Q: One tyrosine on ribosomal RNA small subunit methyltransferase G, from a Rhodospirillaceae bacterium, is touched by more of the starting minibinder than any other target residue. Which tyrosine is it, and what meets it? These are the sequences.

Target: MTRGREIFNENISVSRETLSKLDIYEQLLKKWQPKINLISTKTVDKIWERHFFDSAQIFRLLPRGTKSILDIGTGAGFPGLVLSIMGMPGVNLVEPDKKKCYFLAEVLRSTATSATLHPCRIENVPKAKYDVVTARALAPLDRLIPMVRPYFGPETIGVFPKGHKVKQELTATKKNWKMDIALIQSISDSRGKIVVIKDILGEPNNGQSY
Starting binder: KLTVEEVLNNEELLELLEEMFERFKEFFGEDDDDDDEDFKEFILFMADFFEDIEDFKKQLEFFEKLIKNQ

A: It is the target's Tyr102, on a helix. The binder's Met20, Phe24, Phe42, Met46 and Phe63 all pack against it, and the side chain of Gln59 hydrogen-bonds to its backbone. To one side lie the target's Trp32, Lys35 and Ile36; to the other, Ala105, Leu108 and Arg109. Lys98 and Pro119 also line the site. Every structure and every verdict here comes from computation, with no laboratory measurement behind it.

Q: Round 1 is F49I, in the binder's helix 3. What happens when that ring becomes a branched aliphatic chain?

A: It is predicted to be neutral, so the best design so far remains the starting one. Phe49 packs on the target's Lys31, Trp32 and Lys35, while its backbone hydrogen-bonds to Lys31. Ile49 keeps the backbone bond and the packing on Trp32 and Lys35, losing only the packing on Lys31. Isoleucine is probably still bulky and greasy enough for this spot.

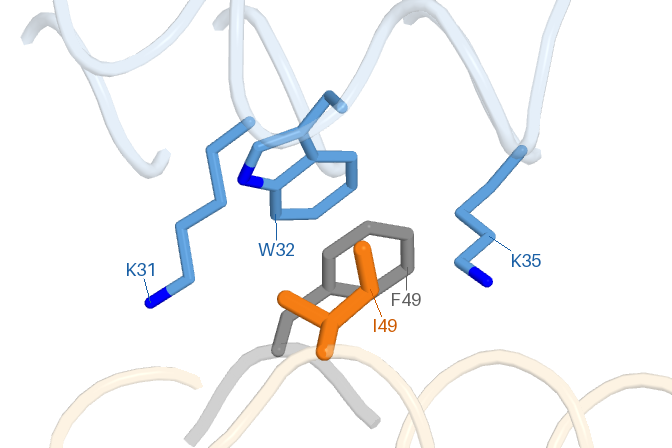
F49I beside the target's Lys31, Trp32 and Lys35, with the old side chain in gray, the new one in orange and the target's residues in blue. Here and below, any dashes link polar atoms that lie close in one sampled model; some don't hold up in repeat predictions, and the text doesn't count them.

Q: Round 2 joins two mutations, F24M/G29Q. Position 24 is in helix 2 and position 29 in the loop after it. How does the pair do?

A: The pair is a better predicted binder than the start, and both mutations are carried forward. Phe24 packs on the target's Tyr102; Met24 packs on Lys98 instead. Neither Gly29 nor Gln29 has a steady target contact, but the binder's neighbouring Glu30 gains a salt bridge with Lys98. That pairing of opposite charges may contribute, though the two mutations are never separated, so neither can claim the gain.

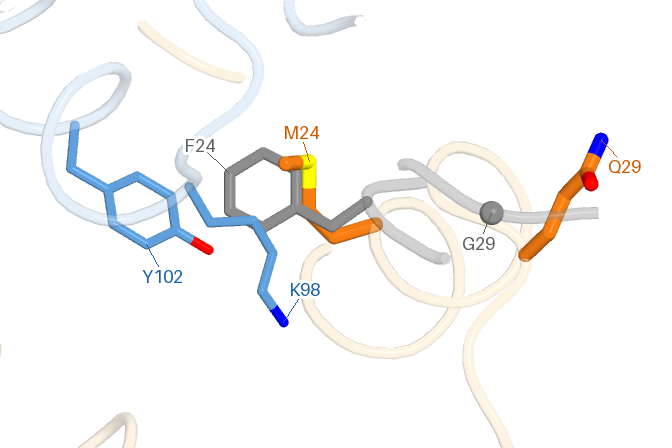
F24M/G29Q, with the target's Lys98 and Tyr102.

Q: Round 3 returns to position 49 with F49V. Does a smaller branched chain serve there?

A: No, this one is predicted to weaken binding, and the round 2 design stays the best so far. Val49 keeps the same contacts that isoleucine kept: the backbone hydrogen bond to the target's Lys31 and packing on Trp32 and Lys35. The contact list at this position therefore doesn't separate the two. Valine's smaller size is the likeliest difference, since it offers less surface to bury.

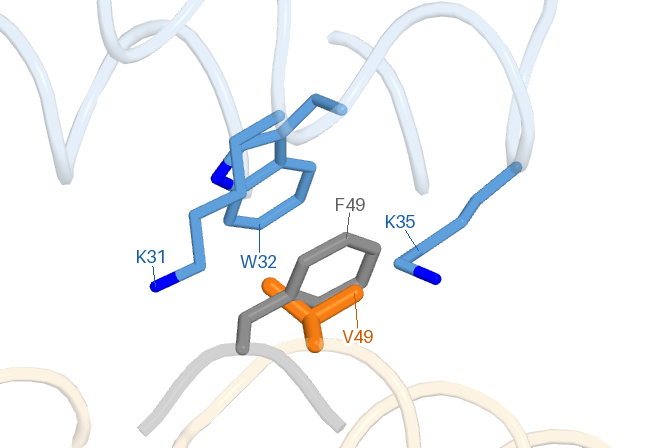
F49V near the target's Lys31, Trp32 and Lys35.

Q: Round 4 is F28M, in helix 2. Can a flexible chain replace this ring?

A: It is predicted to be harmless, without being an improvement, so Phe28 stays. Both side chains pack on the target's Pro96, Lys98 and Pro119. Methionine is long and greasy, which probably lets it cover much the same surface as phenylalanine.

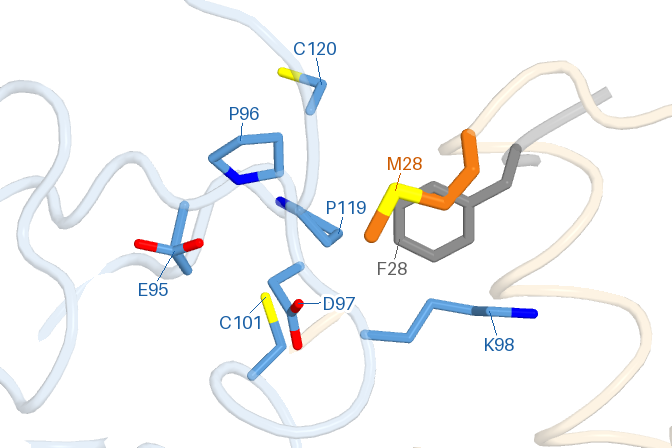
F28M, with the target's Pro96, Lys98 and Pro119 among the residues drawn.

Q: Round 5 puts a hydroxyl on two rings at once, F42Y/F62Y, in helices 3 and 4. What does that do?

A: Together they make a poorer predicted binder, and neither is kept. Tyr42 still packs on the target's Tyr102, as Phe42 does. Phe62 packs on Ala105, Leu108 and Arg109, whereas Tyr62 loses Ala105. The added polar groups may sit poorly against greasy surface, but the pair doesn't show which mutation does the harm.

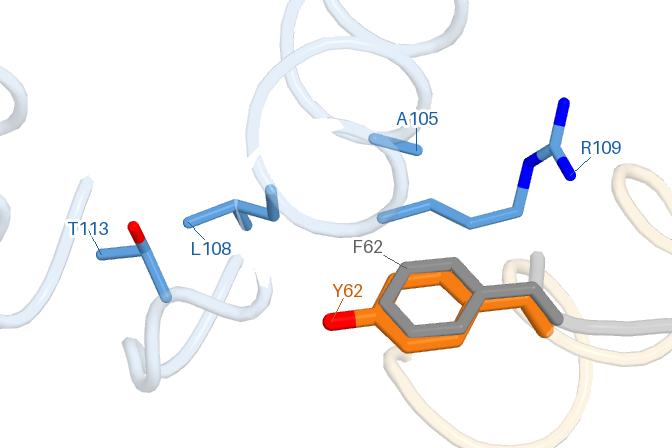
F62Y, with the target's Ala105, Leu108 and Arg109.

Q: Round 6 makes the same kind of change alone, F63Y, in helix 4. What is the effect?

A: It is expected to hurt, so Phe63 is retained. The contacts don't explain why: before and after, the side chain packs on the target's Cys101, Tyr102 and Ala105. One possibility is that the extra hydroxyl is costly to bury among these mostly nonpolar contacts.

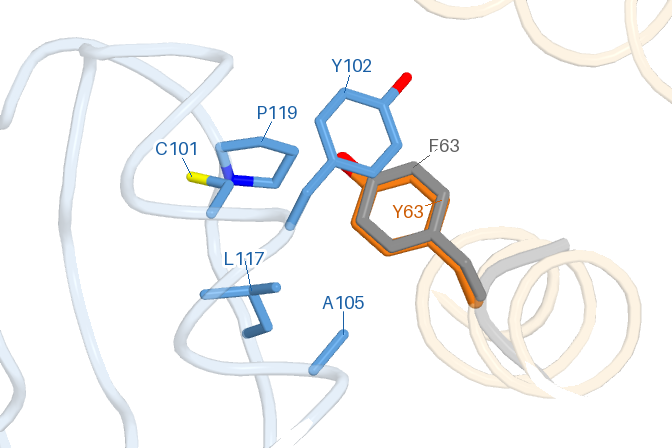
F63Y, with the target's Cys101, Tyr102 and Ala105 among the residues drawn.

Q: Round 7 is F45W/F62V, enlarging a side chain in helix 3 and shrinking one in helix 4. How does that combination fare?

A: It is predicted to be strongly deleterious, and the best design so far is unchanged. Phe45 packs on the target's Trp32, Lys35, Ile36 and Lys99, and Phe62 on Ala105, Leu108 and Arg109. With both replaced, the model no longer settles on a trustworthy placement of the binder, so there are no new contacts to interpret. Whether the larger tryptophan, the smaller valine or both are to blame stays open.

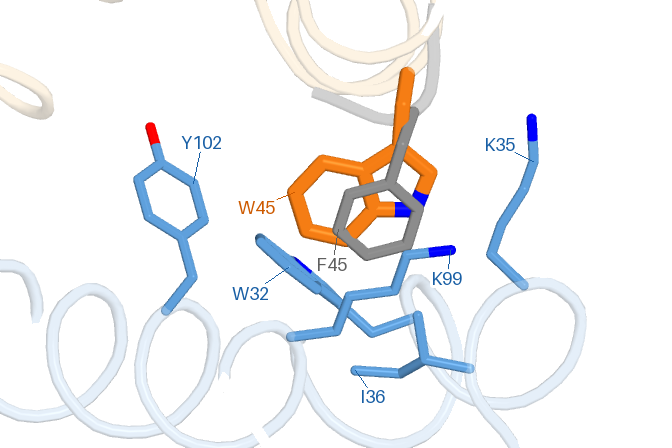
F45W, with the target's Trp32, Lys35, Ile36, Lys99 and Tyr102.

Q: Round 8 moves to helix 4 with Q59L, polar to greasy. What changes?

A: Predicted binding stays level, so Gln59 remains. Its side chain hydrogen-bonds to the backbone of the target's Tyr102 and packs on Glu106 and Arg109. Leu59 gives up that bond and the Arg109 contact but gains packing on Ala105. The binder's Asp55 also loses its salt bridge with Arg109. The new greasy contact perhaps just offsets the polar losses.

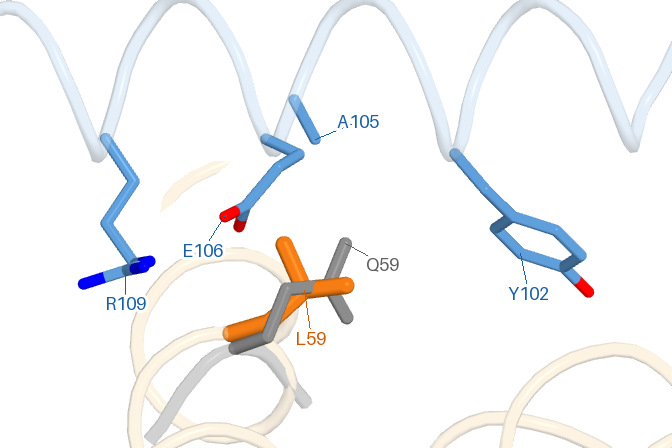
Q59L, with the target's Tyr102, Ala105, Glu106 and Arg109.

Q: Round 9 is E30S, in the loop after helix 2. Does removing the charge matter?

A: Hardly, according to the prediction: the mutation is neutral, and Glu30 stays in the best design so far. Glu30 packs on the target's Lys98 and forms a salt bridge with it, while Ser30 makes a hydrogen bond to the same lysine. One polar partner for Lys98 can apparently stand in for another here.

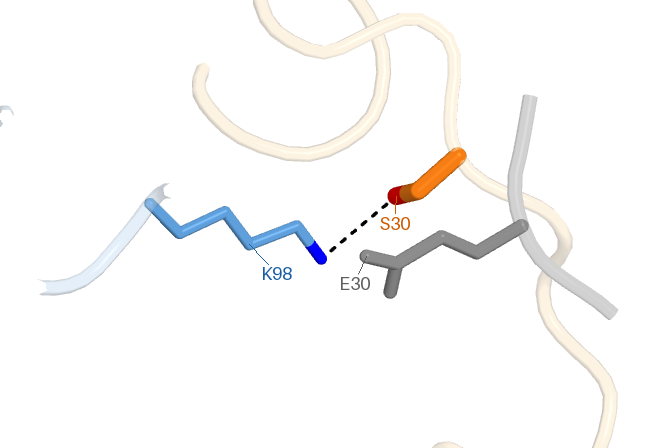
E30S facing the target's Lys98.

Q: Round 10 goes back to position 59 with Q59F. What does an aromatic ring do there?

A: It is predicted to strengthen binding by a large margin, and it is carried forward alongside F24M/G29Q. Gln59's hydrogen bond to the backbone of the target's Tyr102 is gone, but Phe59 packs on Tyr102, Ala105, Glu106 and Arg109. Leucine at this position reaches only Ala105 and Glu106. The likely advantage is the ring's broad greasy face, which covers more of the target than either glutamine or leucine.

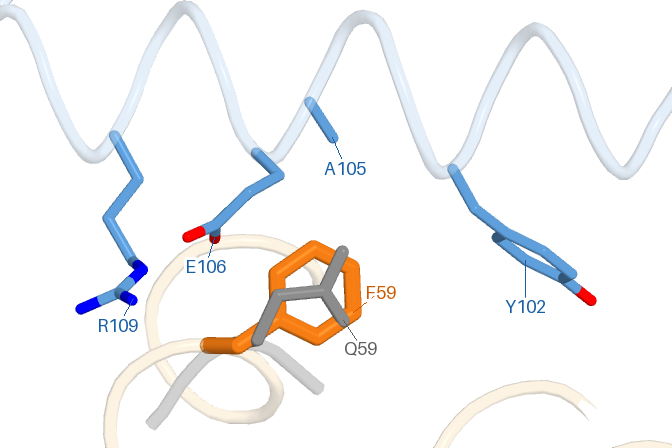
Q59F, with the target's Tyr102, Ala105, Glu106 and Arg109.

Q: Round 11 revisits position 28 with F28A, cutting the side chain to a single carbon. Is the ring needed?

A: Some bulk seems to be, because alanine is predicted to be harmful here and Phe28 stays. In the new best design, Phe28 packs on the target's Lys98, Cys101, Tyr102 and Pro119. Ala28 only grazes Lys98 and Pro119. Methionine is tolerated at this position in the earlier background, so lost size is a more likely cause than the lost ring.

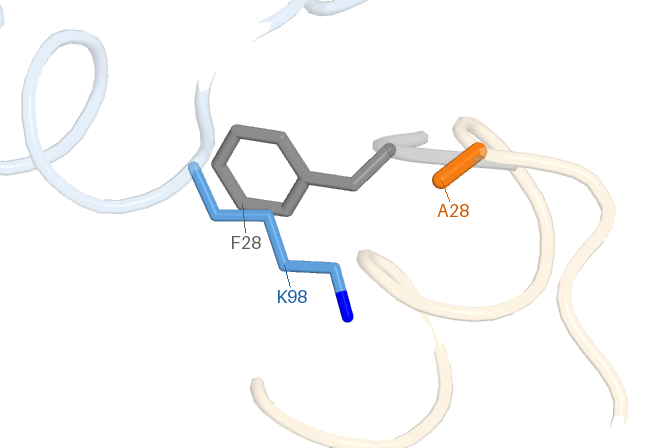
F28A near the target's Lys98, with the old binder laid onto the new pose.

Q: Round 12 is F42M/F59L, replacing two rings with aliphatic chains. What is the verdict?

A: It is a far poorer predicted binder, and both phenylalanines are kept. Met42 still packs on the target's Tyr102. Leu59 keeps Ala105, Glu106 and Arg109 but loses Tyr102, and the binder's Phe28 loses Tyr102 as well. Less aromatic cover over that tyrosine may be part of the cost, though the pair can't divide the blame.

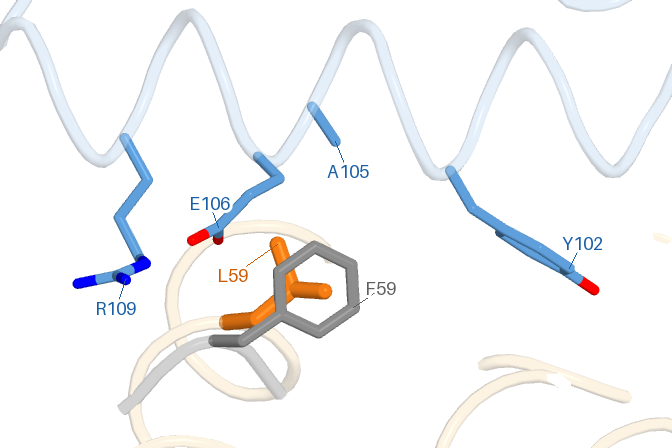
F59L, with the target's Tyr102, Ala105, Glu106 and Arg109.

Q: Round 13 keeps the methionine at 42 but pairs it with a different partner, F42M/L66M. Does that work?

A: Not by prediction: the pair is deleterious, and the best design so far stands. This time Met42 makes only slight contact with the target's Tyr102. In helix 4, Leu66 packs on Leu108, while Met66 shifts to Ala105 and Leu117. Weaker cover of Tyr102 fits the result, but a contribution from position 66 can't be excluded.

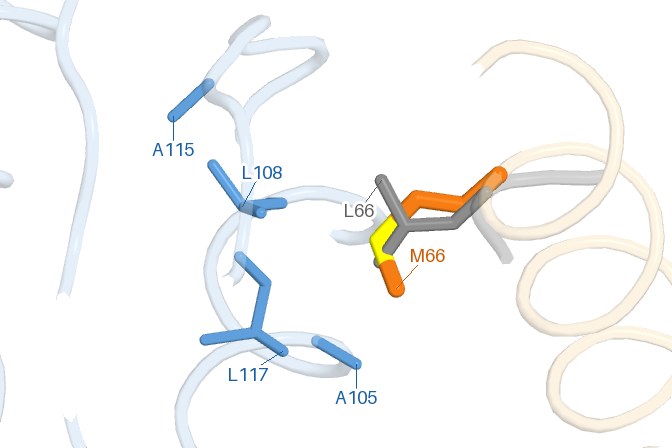
L66M, with the target's Ala105, Leu108 and Leu117 among the residues drawn.

Q: Round 14 is M46L, in helix 3. These are two greasy side chains of similar size, so does the swap matter?

A: It does, since leucine is expected to hurt and Met46 stays. Met46 packs on both the target's Trp32 and Tyr102; Leu46 keeps Tyr102 but loses Trp32. Methionine's longer, unbranched chain is probably what lets it touch both aromatic residues.

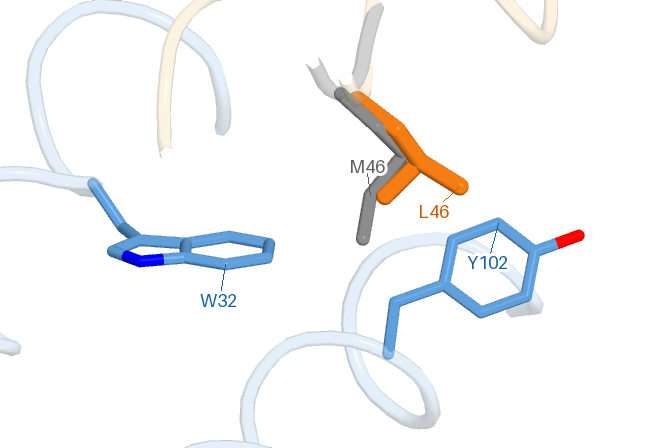
M46L, with the target's Trp32 and Tyr102.

Q: Round 15 is D55S/Q70L, one change in helix 4 and one near the binder's C-terminus. What do they do together?

A: They are predicted to weaken binding, and neither is adopted. Asp55 forms a salt bridge with the target's Arg109, while Ser55 has no steady target contact. Gln70 packs on Thr116 and Leu117, and its side chain hydrogen-bonds to the backbone of Leu117; Leu70 packs on Pro119 instead. Lost polar contacts are a reasonable suspect, but the two positions can't be told apart.

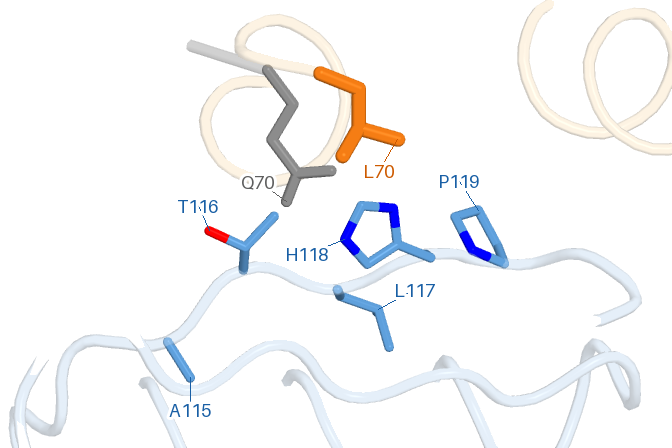
Q70L, with the target's Thr116, Leu117 and Pro119 among the residues drawn.

Q: Round 16 is L14M, in helix 2. What does it change?

A: Nothing appreciable: it is predicted to be neutral, and Leu14 stays. Neither side chain has a steady contact with the target, so a swap between two greasy residues has little at the interface to disturb.

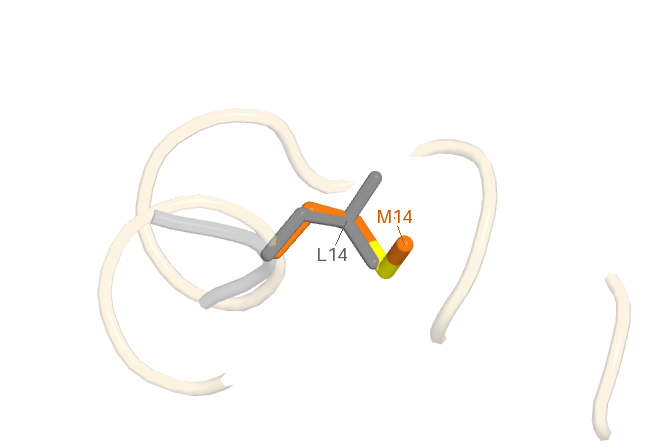
L14M, at a position with no target residue close enough to be drawn.

Q: Round 17 is M46H/D48N, both in helix 3. How does this pair compare with the best design so far?

A: It is predicted to be severely harmful, and both original residues remain. His46 keeps packing on the target's Tyr102 but loses Trp32, just as leucine does. Asp48 forms a salt bridge with Lys35, and Asn48, which carries no charge, has no steady target contact. Losing a greasy contact and a charge pair together may explain the size of the drop, but their shares are unknown.

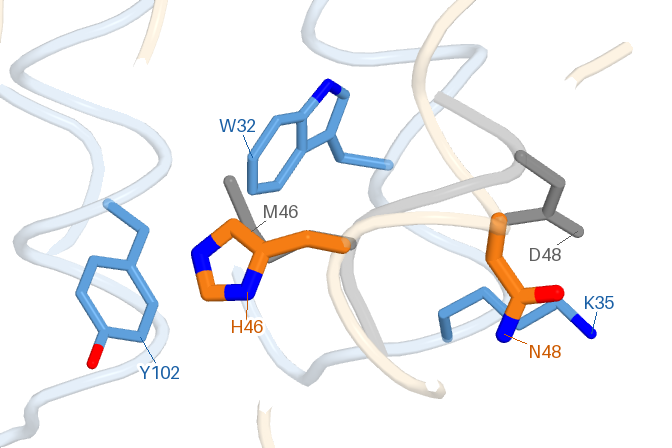
M46H/D48N, with the target's Trp32, Lys35 and Tyr102.

Q: Round 18 is E6Q, in helix 1. Does losing this charge register?

A: No, it is predicted to be harmless but no gain, so Glu6 is kept. Neither Glu6 nor Gln6 has a steady target contact, which probably leaves the change little to act on.

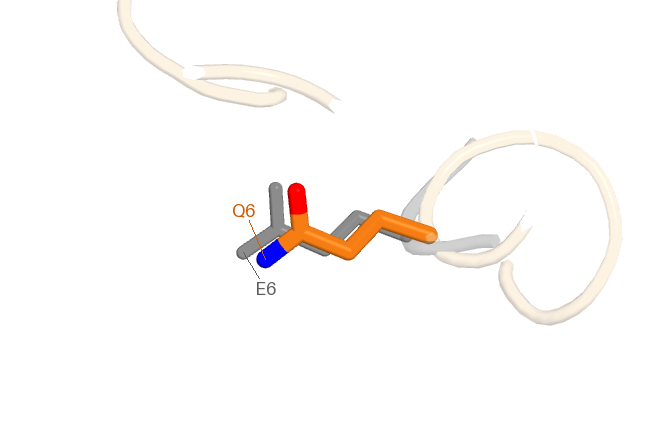
E6Q, at a position with no target residue close enough to be drawn.

Q: Which design finishes as the best, and what is its sequence?

A: The overall best is the round 10 design: the starting binder with F24M, G29Q and Q59F. It is predicted to bind far better than the start.

Final binder: KLTVEEVLNNEELLELLEEMFERMKEFFQEDDDDDDEDFKEFILFMADFFEDIEDFKKFLEFFEKLIKNQ

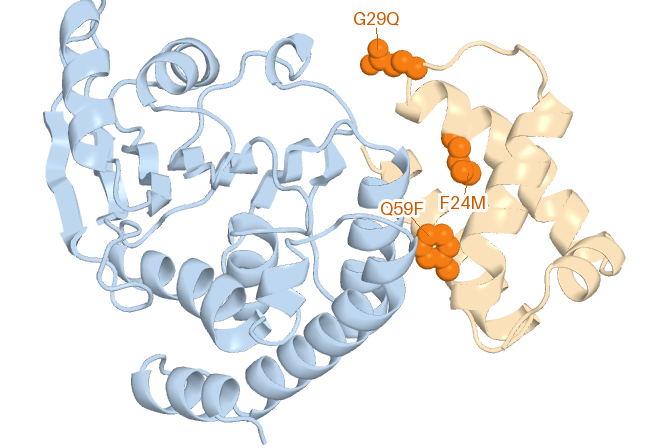
The whole final complex, with the target in pale blue, the binder in pale orange and the side chains that differ from the start as orange spheres.

Q: What, then, does this target want from a binder?

A: The predictions favor a broad greasy surface centred on the target's Tyr102, with charges placed at its edges. The clearest single lesson is position 59, where phenylalanine, packing across Tyr102, Ala105, Glu106 and Arg109, far outranks glutamine, and leucine is no better than glutamine.

Around Trp32 and Lys35, position 46 favors methionine over leucine, and position 49 wants bulk: phenylalanine or isoleucine, but not valine. Position 28 likewise accepts phenylalanine or methionine and suffers with alanine. Position 63 favors phenylalanine without tyrosine's hydroxyl.

Other positions call for more caution. Phenylalanine at 42, 45 and 62 belongs to the best design, and every replacement tried there does worse, but always alongside a second mutation. The same doubt covers Leu66 and Gln70. For charge, an acid at 48 facing Lys35 and another at 55 facing Arg109 look sensible, though neither is tested alone. At 30, glutamate and serine both satisfy Lys98 about equally well.

What to avoid, then, is shrinking the greasy side chains that touch the target, adding a hydroxyl at 63, or giving up several contacts at once. Changes at positions 6 and 14, away from the target, are predicted to make little difference.